An arginine on a helix of the target, a DUF1508 domain-containing protein, stood amid the site covered by a 114-residue nanobody. The structures here were modeled, not measured, so read every effect on binding as a prediction.

Target sequence: MGKFAIKPTNDGKYMFNLIANNNQVICTSQTYTSVANCKVGAESVRKNCAVDVEDQTVEGYEVLKNPKYEMYTDAGGKYRFRLKASNGEIVAASQAYADKASCLKGIRSIGSHAPDAEIVVIEPEE

Starting nanobody: QVQLVESGGGLVQAEGSLRLSCLVSGDTFSDALMGWYRQAPGKQREFVARITSNGYTLYADSVRGRFTISKDNSKKTLYLQMGSLQPEDTAVYYCRLLDSGIYWGQGTQVTVSS

The two are predicted to dock like this:
């Protein structure tokens, strides 16, 4: 059972991580101005966690409509994904992965954890 | 090395039922994220239903209450029970498996006549 861990950021905003059972961070949200908006973002990940993957690493890839995952290579040549809601908002983004297989397993992990993940608010330690 | 074979499609009258099956060869079934997608002529492939490794299910709004996704780990088979079929459900239905790669079946045609 995973969790959406909401925490404050240093600029007075909020963000969440989706955390797997083994405490690994699966994906990270944008920042939100309130805990309530952050919870809406977490619910958007839950709602959209099963959408299709647009593999932008393939030449001539088929452009999909939102909502979708976009898998791409970053400037350093590493693989990443982001999850876009129907309005195009990025509701989750991944760490950098060394290979495509690991990146796809990250997407699989969102699908396995998000549907029943508890939303928790975590207070930062000093 | 992962192969997905759909079956159970066909022609059915409106309000009828079909059960689709997707047999998976290979040893990744139980941990994989699996689902059904469909593509009508001239339209983009769309999500229908998904099941997680722990059995949690999600459905597209257009099929909720009419379709049921399930799986049998011992038979390495994913199912889609389709009820109350309408002409708008006419499409090629694809099984998808996501693990370390994205794998699609060849598709099975479902045609719902009025």
């Amino acid at each position: 059972m995973g969790k959406f861990a909401i925490k404050p950021t240093n600029d007075g905003k909020y963000m969440f991580n989706l955390i797997a059972n083994n405490n690994q961070v699966i994906c990270t949200s944008q920042t939100y101005t309130s805990v309530a908006n952050c919870k809406v973002g977490a619910e958007s990940v839950r709602k959209n966690c099963a959408v299709d993957v647009e593999d932008q690493t393939v030449e001539g890839y088929e452009v999909l409509k939102n909502p979708k995952y976009e898998m791409y290579t970053d400037a350093g040549g590493k693989y990443r994904f982001r999850l876009k809601a129907s309005n195009g908002e990025i509701v989750a983004a991944s760490q950098a992965y060394a290979d495509k297989a690991s990146c796809l397993k990250g997407i699989r992990s969102i699908g396995s954890h998000a549907p029943d993940a508890e939303i928790v608010v975590i207070e930062p330690e000093e | 090395q992962v192969q997905l074979v759909e079956s159970g499609g066909g022609l059915v009258q409106a309000e009828g039922s079909l059960r689709l099956s997707c047999l998976v060869s290979g040893d990744t079934f139980s941990d994989a994220l699996m689902g059904w997608y469909r593509q009508a002529p001239g339209k983009q492939r769309e999500f229908v239903a998904r099941i997680t490794s722990n059995g949690y299910t999600l459905y597209a709004d257009s099929v909720r209450g009419r379709f049921t996704i399930s799986k049998d780990n011992s038979k390495k088979t994913l199912y889609l029970q389709m009820g109350s079929l309408q002409p708008e459900d006419t499409a090629v239905y694809y099984c998808r498996l996501l693990d370390s790669g994205i794998y699609w079946g060849q598709g099975t045609q479902v045609t719902v006549s009025s």

Numbering is sequential along each chain, not by an antibody scheme, and residues belong to the nanobody unless assigned to the target. At the start, L33 and L98 flanked that arginine, target R108, while framework residues Y37, Q44 and F47 met nearby target loops.

The first mutant, Y56->L in CDR2, gave a large predicted gain. Tyrosine had rested on target P115, whereas leucine only grazed target D116. Elsewhere, Y37 left target D52, and L98 picked up target L104 and I107. Removing the ring may have let CDR3 settle against these hydrophobic helix residues. This mutant became the working design.

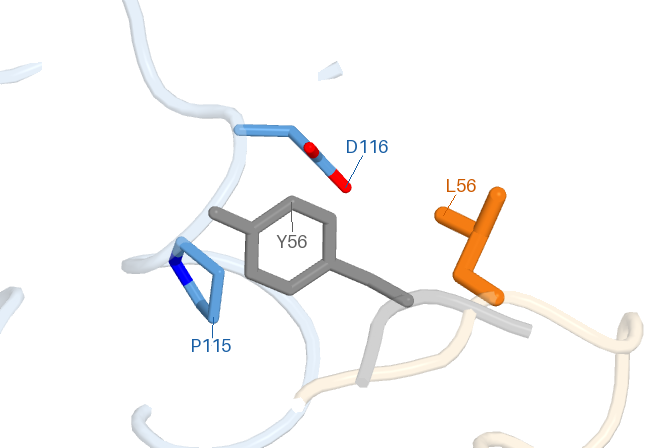
Y56->L near target P115 and D116, with the old side chain gray, the new one orange and target residues blue. Each close-up shows one of several predicted models, with close polar atoms joined by dashes; the text counts only contacts that most of the models share.

Combining R96->K and S100->L in CDR3 caused a large predicted loss. R96 had brushed target V51, and S100 had sat against target A101. The mutant could not be placed reliably, so crowding by the larger leucine is only a guess.

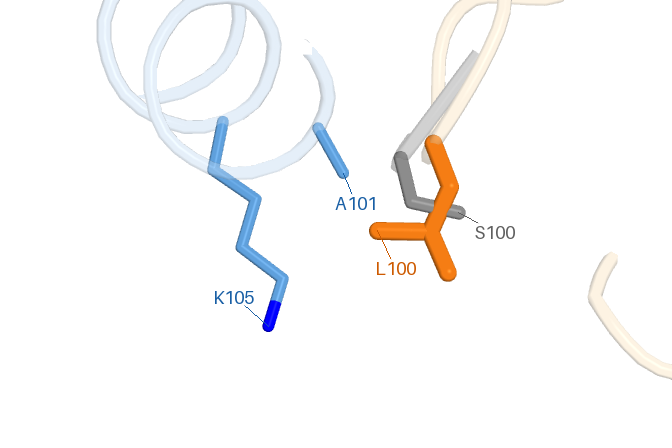
S100->L beside target A101 and K105.

The CDR3 mutant with L98->W and D99->Y underperformed heavily in silico. The nanobody adopted a different pose, in which tryptophan left target L104, reached target A50 and G111, and hydrogen-bonded to the backbone of target V51. Y99 leaned on target R108, which aspartate had only skimmed. The added aromatic bulk may not have fitted the earlier arrangement.

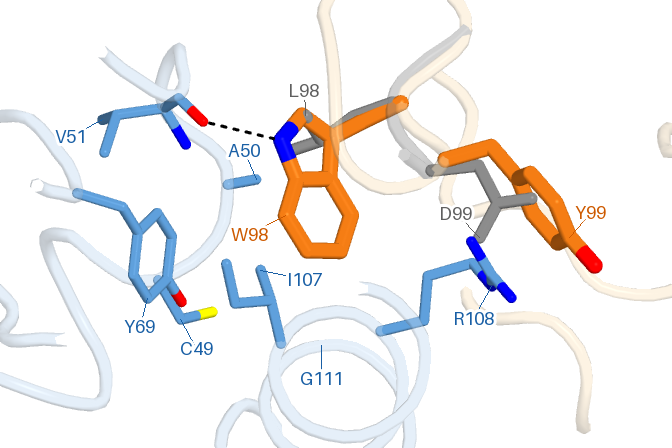
L98->W and D99->Y near target A50, V51, I107 and R108, with the old binder laid onto the new pose.

Pairing L56->E with L98->W brought a large predicted loss. No dependable pose emerged. Glutamate might have repelled target D116, and tryptophan might have disrupted leucine's fit against target L104, I107 and R108.

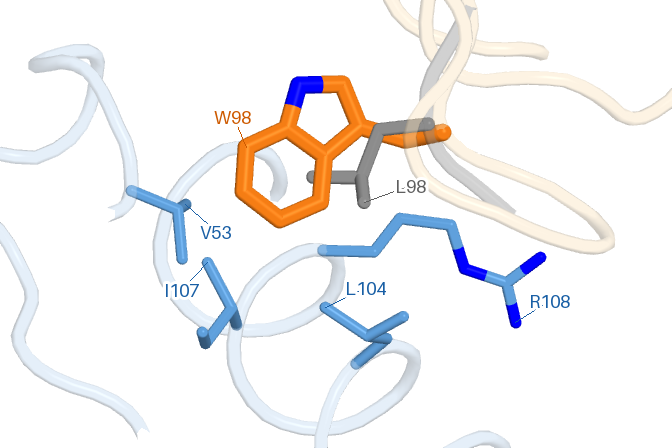
L98->W laid onto the earlier design's pose, near target V53, L104, I107 and R108.

With L58->Q in CDR2 and R96->F, the next mutant underperformed in silico. Glutamine kept leucine's contact with target P115, phenylalanine lost arginine's light touch on target V51, and R50 gained target A50. These small shifts did not clearly explain the result.

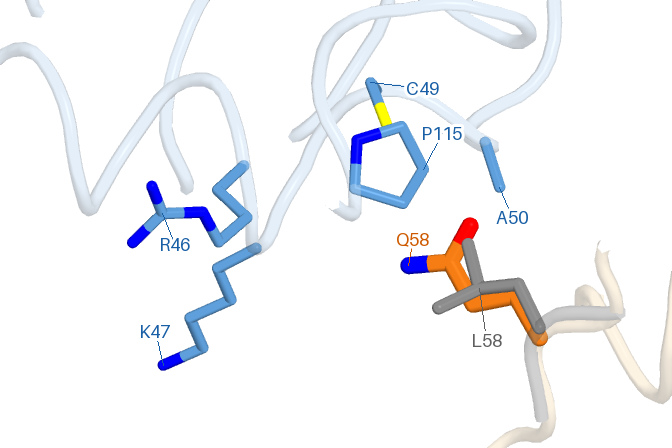
L58->Q near target C49, A50 and P115.

Substituting F29->D in CDR1 together with L56->K produced a large predicted gain. F29 had lacked a stable partner, but aspartate formed a salt bridge with target R108. Lysine turned a glancing contact with target D116 into another salt bridge. Matching the helix's charges probably helped, although neither substitution was tested alone. Both entered the working design.

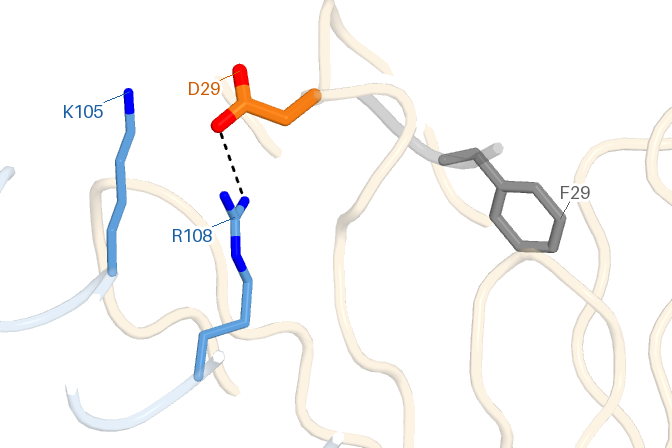
F29->D near target K105 and R108, with the old binder laid onto the new pose.

R50->K in CDR2 plus I102->V in CDR3 underperformed by a wide margin in silico. Lysine preserved the hydrogen bond to the backbone of target G111 and added packing there and on target A50. Valine, one carbon smaller than isoleucine, held target L104 but lost target V53, which may have loosened the hydrophobic fit.

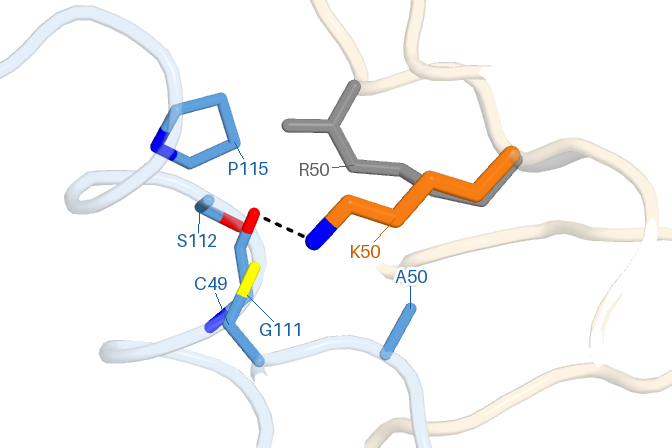
R50->K near target A50, G111 and S112.

The single substitution L33->F in CDR1 led to a predicted loss. Leucine had lain against target G111, and the ring spread onto target R108 and S112 as well. D31 and D99 engaged target R108, but D29 lost its salt bridge, T52 left target S112, and L98 left target I107. The ring seemingly won its contacts at the expense of better ones.

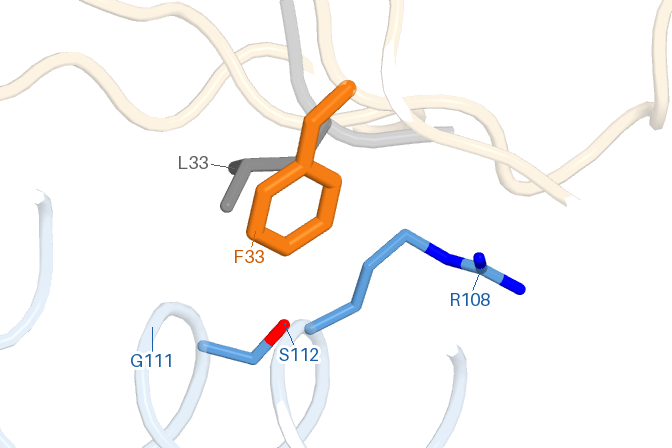
L33->F beside target R108, G111 and S112.

A mutant carrying D31->S in CDR1 and T52->R in CDR2 underperformed in silico. Position 31 stayed at the fringe of target R108. Arginine kept threonine's contact with target S112, hydrogen-bonded to its backbone and formed a salt bridge with target D116. The contacts did not explain the loss, a reminder that extra polar bonds need not pay off.

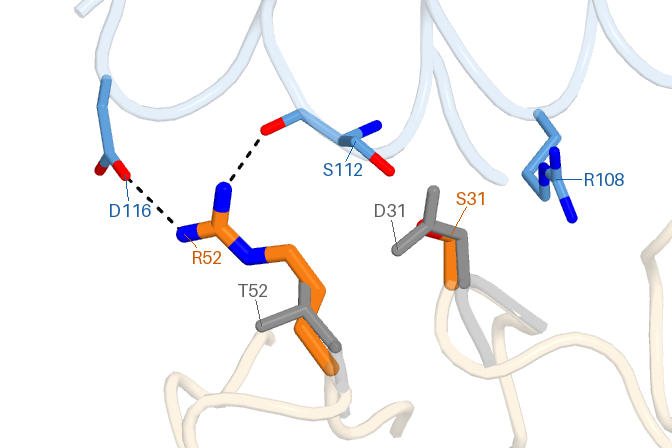
T52->R and D31->S near target R108, S112 and D116.

For D31->Q with L33->N, the result was a predicted loss. Q31 made a backbone hydrogen bond with target R108, while N33 exchanged leucine's packing on target G111 for hydrogen bonds to target S112 and the backbone of target R108. Polar groups must shed water to enter an interface, and these bonds may not have repaid that cost.

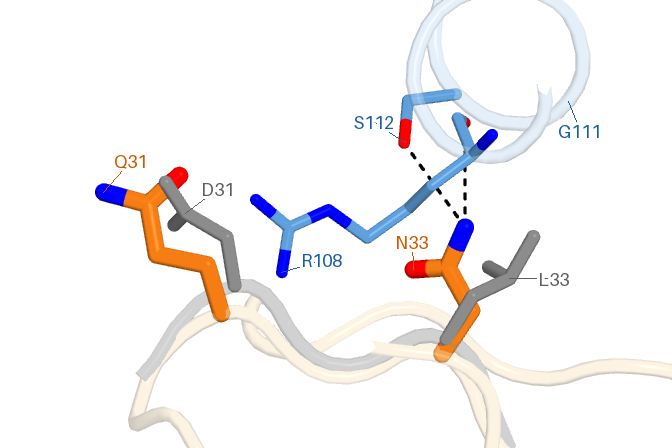
L33->N and D31->Q near target R108, G111 and S112.

Together, K56->R and L98->K underperformed severely in silico. Modeling found no trustworthy pose. Arginine retained the charge that had paired with target D116, so the likelier cause was lysine, which put a positive charge where leucine had met target L104, I107 and the positive R108.

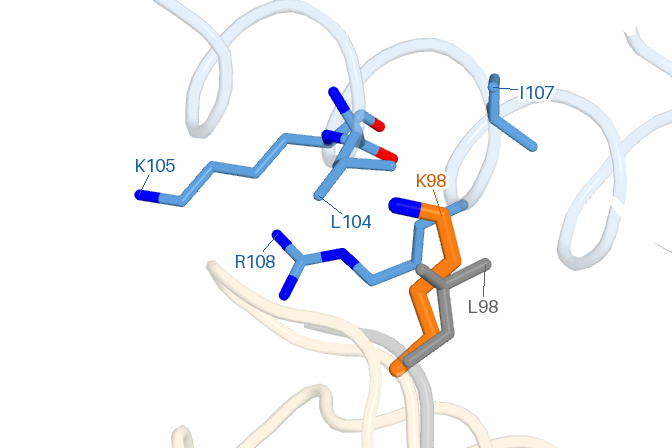
L98->K laid onto the earlier design's pose, near target L104, K105, I107 and R108.

D31->S, this time with T52->N, yielded a predicted loss. Serine remained marginal to target R108, and asparagine hardly reached target S112, where threonine had packed. Threonine's compact, branched shape may have suited that spot, but both mutants at position 52 also removed the acid at 31.

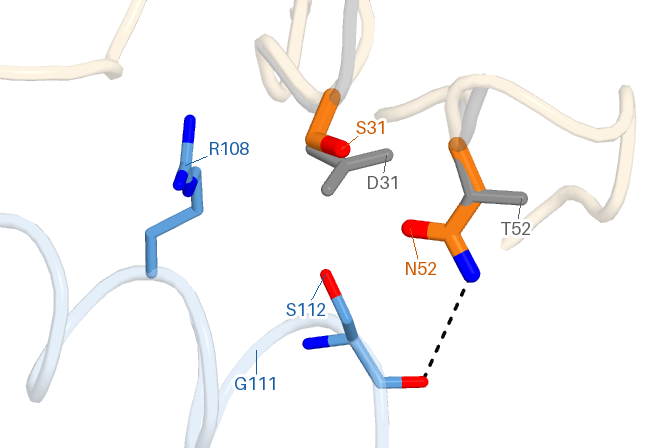
T52->N and D31->S near target R108, G111 and S112.

The CDR1 mutant with D31->E and M34->I outperformed the working design in silico. Glutamate, like aspartate, only grazed target R108, and position 34 had no lasting target contact before or after, so direct contacts did not explain the gain. Both substitutions were carried forward, in a design whose D29 now bridged to target K105 as well as R108.

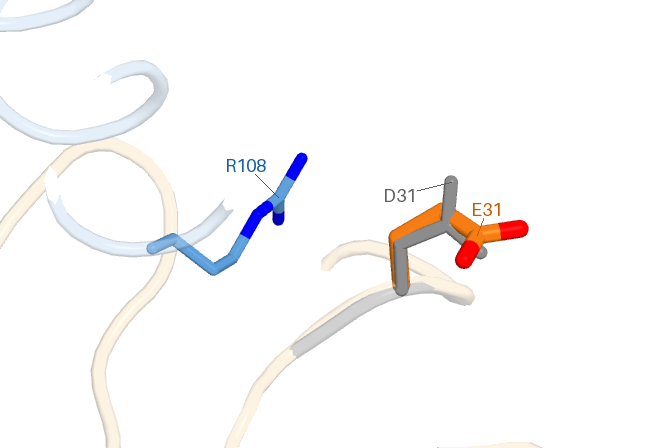
D31->E beside target R108.

The reversion D29->F, joined by S100->V, resulted in a large predicted loss. The mutant's pose was uncertain. Phenylalanine could not replace aspartate's salt bridges to target K105 and R108, and valine may also have fitted less well than serine against target A101.

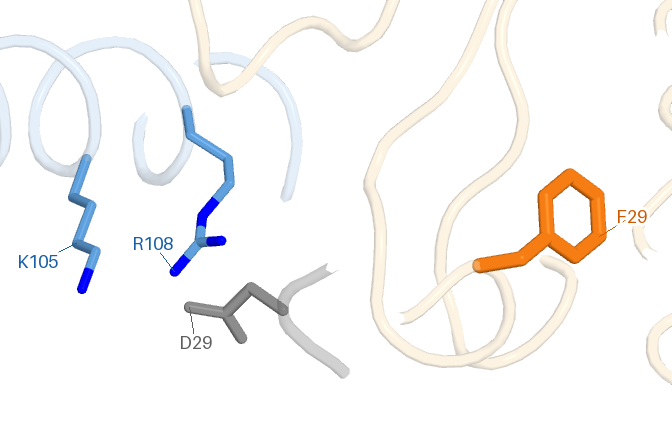
D29->F laid onto the earlier design's pose, near target K105 and R108.

Introducing L33->A and L98->D made the nanobody underperform greatly in silico. Alanine left target G111 and scarcely reached target R108. Aspartate engaged that arginine but gave up target L104 and I107. A new salt bridge from R96 to target D52 apparently could not offset the missing hydrophobic packing.

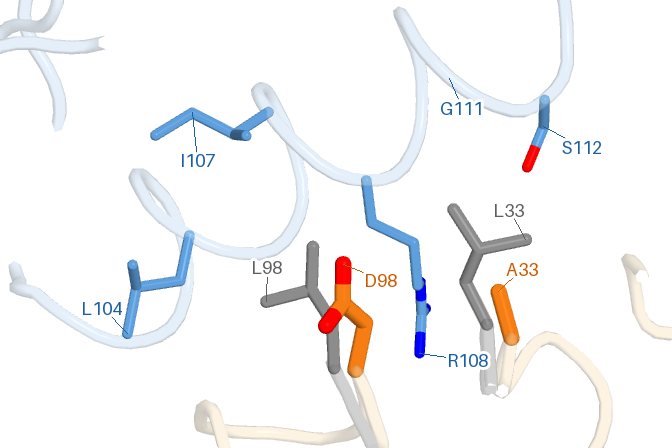
L98->D and L33->A near target L104, I107, R108 and G111.

L58->V with R96->I registered a predicted loss. Valine still met target P115, but isoleucine lost arginine's faint contacts with target V51 and V53. Despite some new packing elsewhere, R50 lost its hydrogen bond to target G111 and T52 left target S112, suggesting that CDR2 sat less well on the helix.

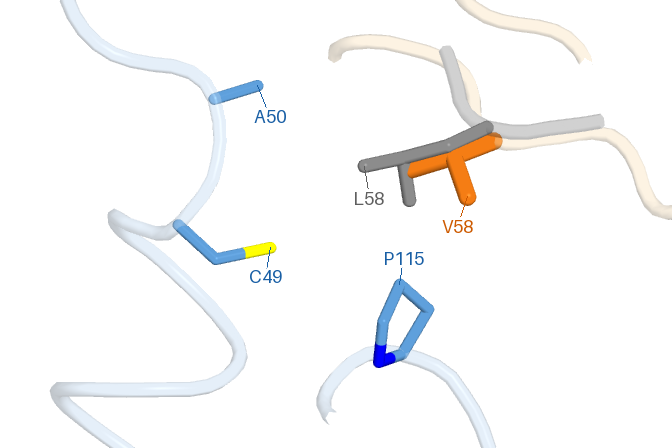
L58->V near target C49, A50 and P115.

On its own, R50->T roughly matched the working design in silico. Threonine traded the hydrogen bond to target G111 for packing on target A50, and D61 gained a salt bridge with target K47. Meanwhile, D29, L33 and L58 lost target K105, R108 and P115, respectively. The changes seemed to cancel out, and R50 was kept.

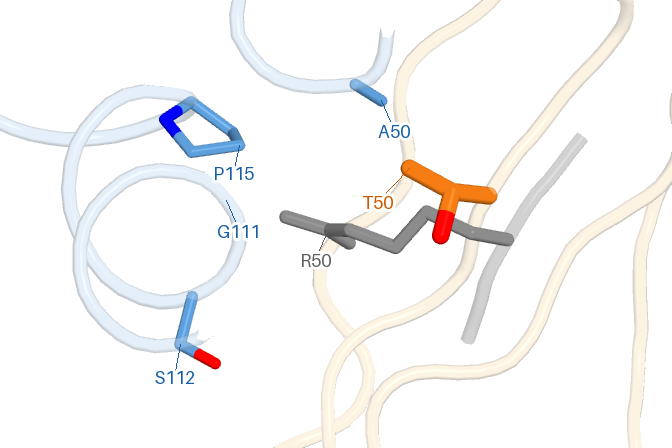
R50->T near target A50, G111 and P115.

From L58->K and L98->Q came a large predicted loss. Lysine kept target P115 and added target C49. Glutamine stayed on target R108 but replaced packing on target L104 and I107 with a hydrogen bond to the former's backbone. D29 also lost target K105, and T52 lost target S112. A polar residue at 98 again appeared ill suited to this hydrophobic patch.

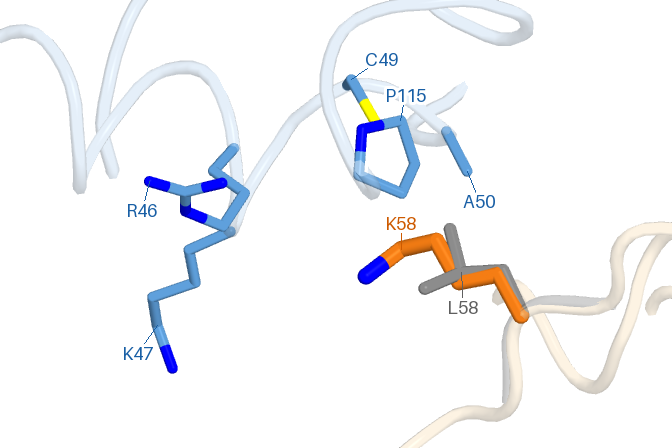
L58->K near target K47, C49 and P115.

The best design overall carried F29->D, D31->E, M34->I and Y56->K, and far outperformed the starting nanobody in silico, with a confidently modeled interface.

Final nanobody: QVQLVESGGGLVQAEGSLRLSCLVSGDTDSEALIGWYRQAPGKQREFVARITSNGKTLYADSVRGRFTISKDNSKKTLYLQMGSLQPEDTAVYYCRLLDSGIYWGQGTQVTVSS

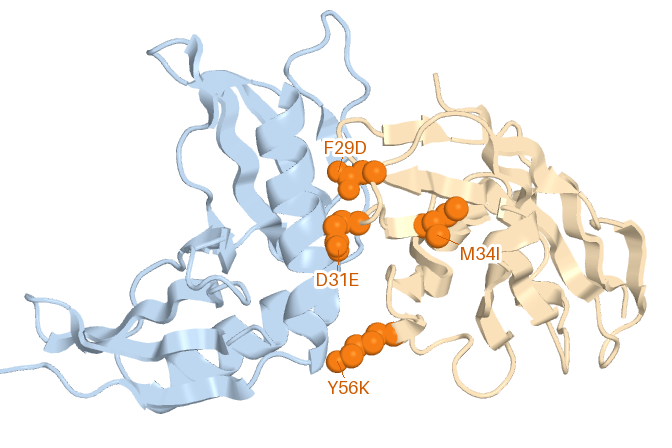
The whole final complex, with the target pale blue, the binder pale orange and side chains that differ from the start as orange spheres.

For this target, the predictions favored medium-sized aliphatic side chains along the helix: L98 on target L104, I107 and R108, L33 on target R108 and G111, and I102 on target V53 and L104. Beside them, they favored an acid at 29 facing target K105 and R108. Leucine did better than tyrosine at 56, and lysine succeeded it alongside D29, although its salt bridge to target D116 was not a steady contact in the final model. E31 and I34 were favored as a pair, for no evident reason.

Compact T52 and S100 lay against target S112 and A101, respectively, and L58 covered target P115. Framework Y37 and F47 held target A50, Q44 met target L64 and K65, and R45 paired with target D52. Position 50 accepted either arginine or threonine.

The predictions disfavored a phenylalanine ring at 33. They also disfavored every mutant that made 98 aromatic, polar or charged, made 33 tiny or polar, enlarged 52 or 100, shortened 102, or replaced L58 or R96, though those substitutions came in pairs and cannot be blamed individually. Overall, the models favored keeping the hydrophobic center intact and placing complementary charge at its edge.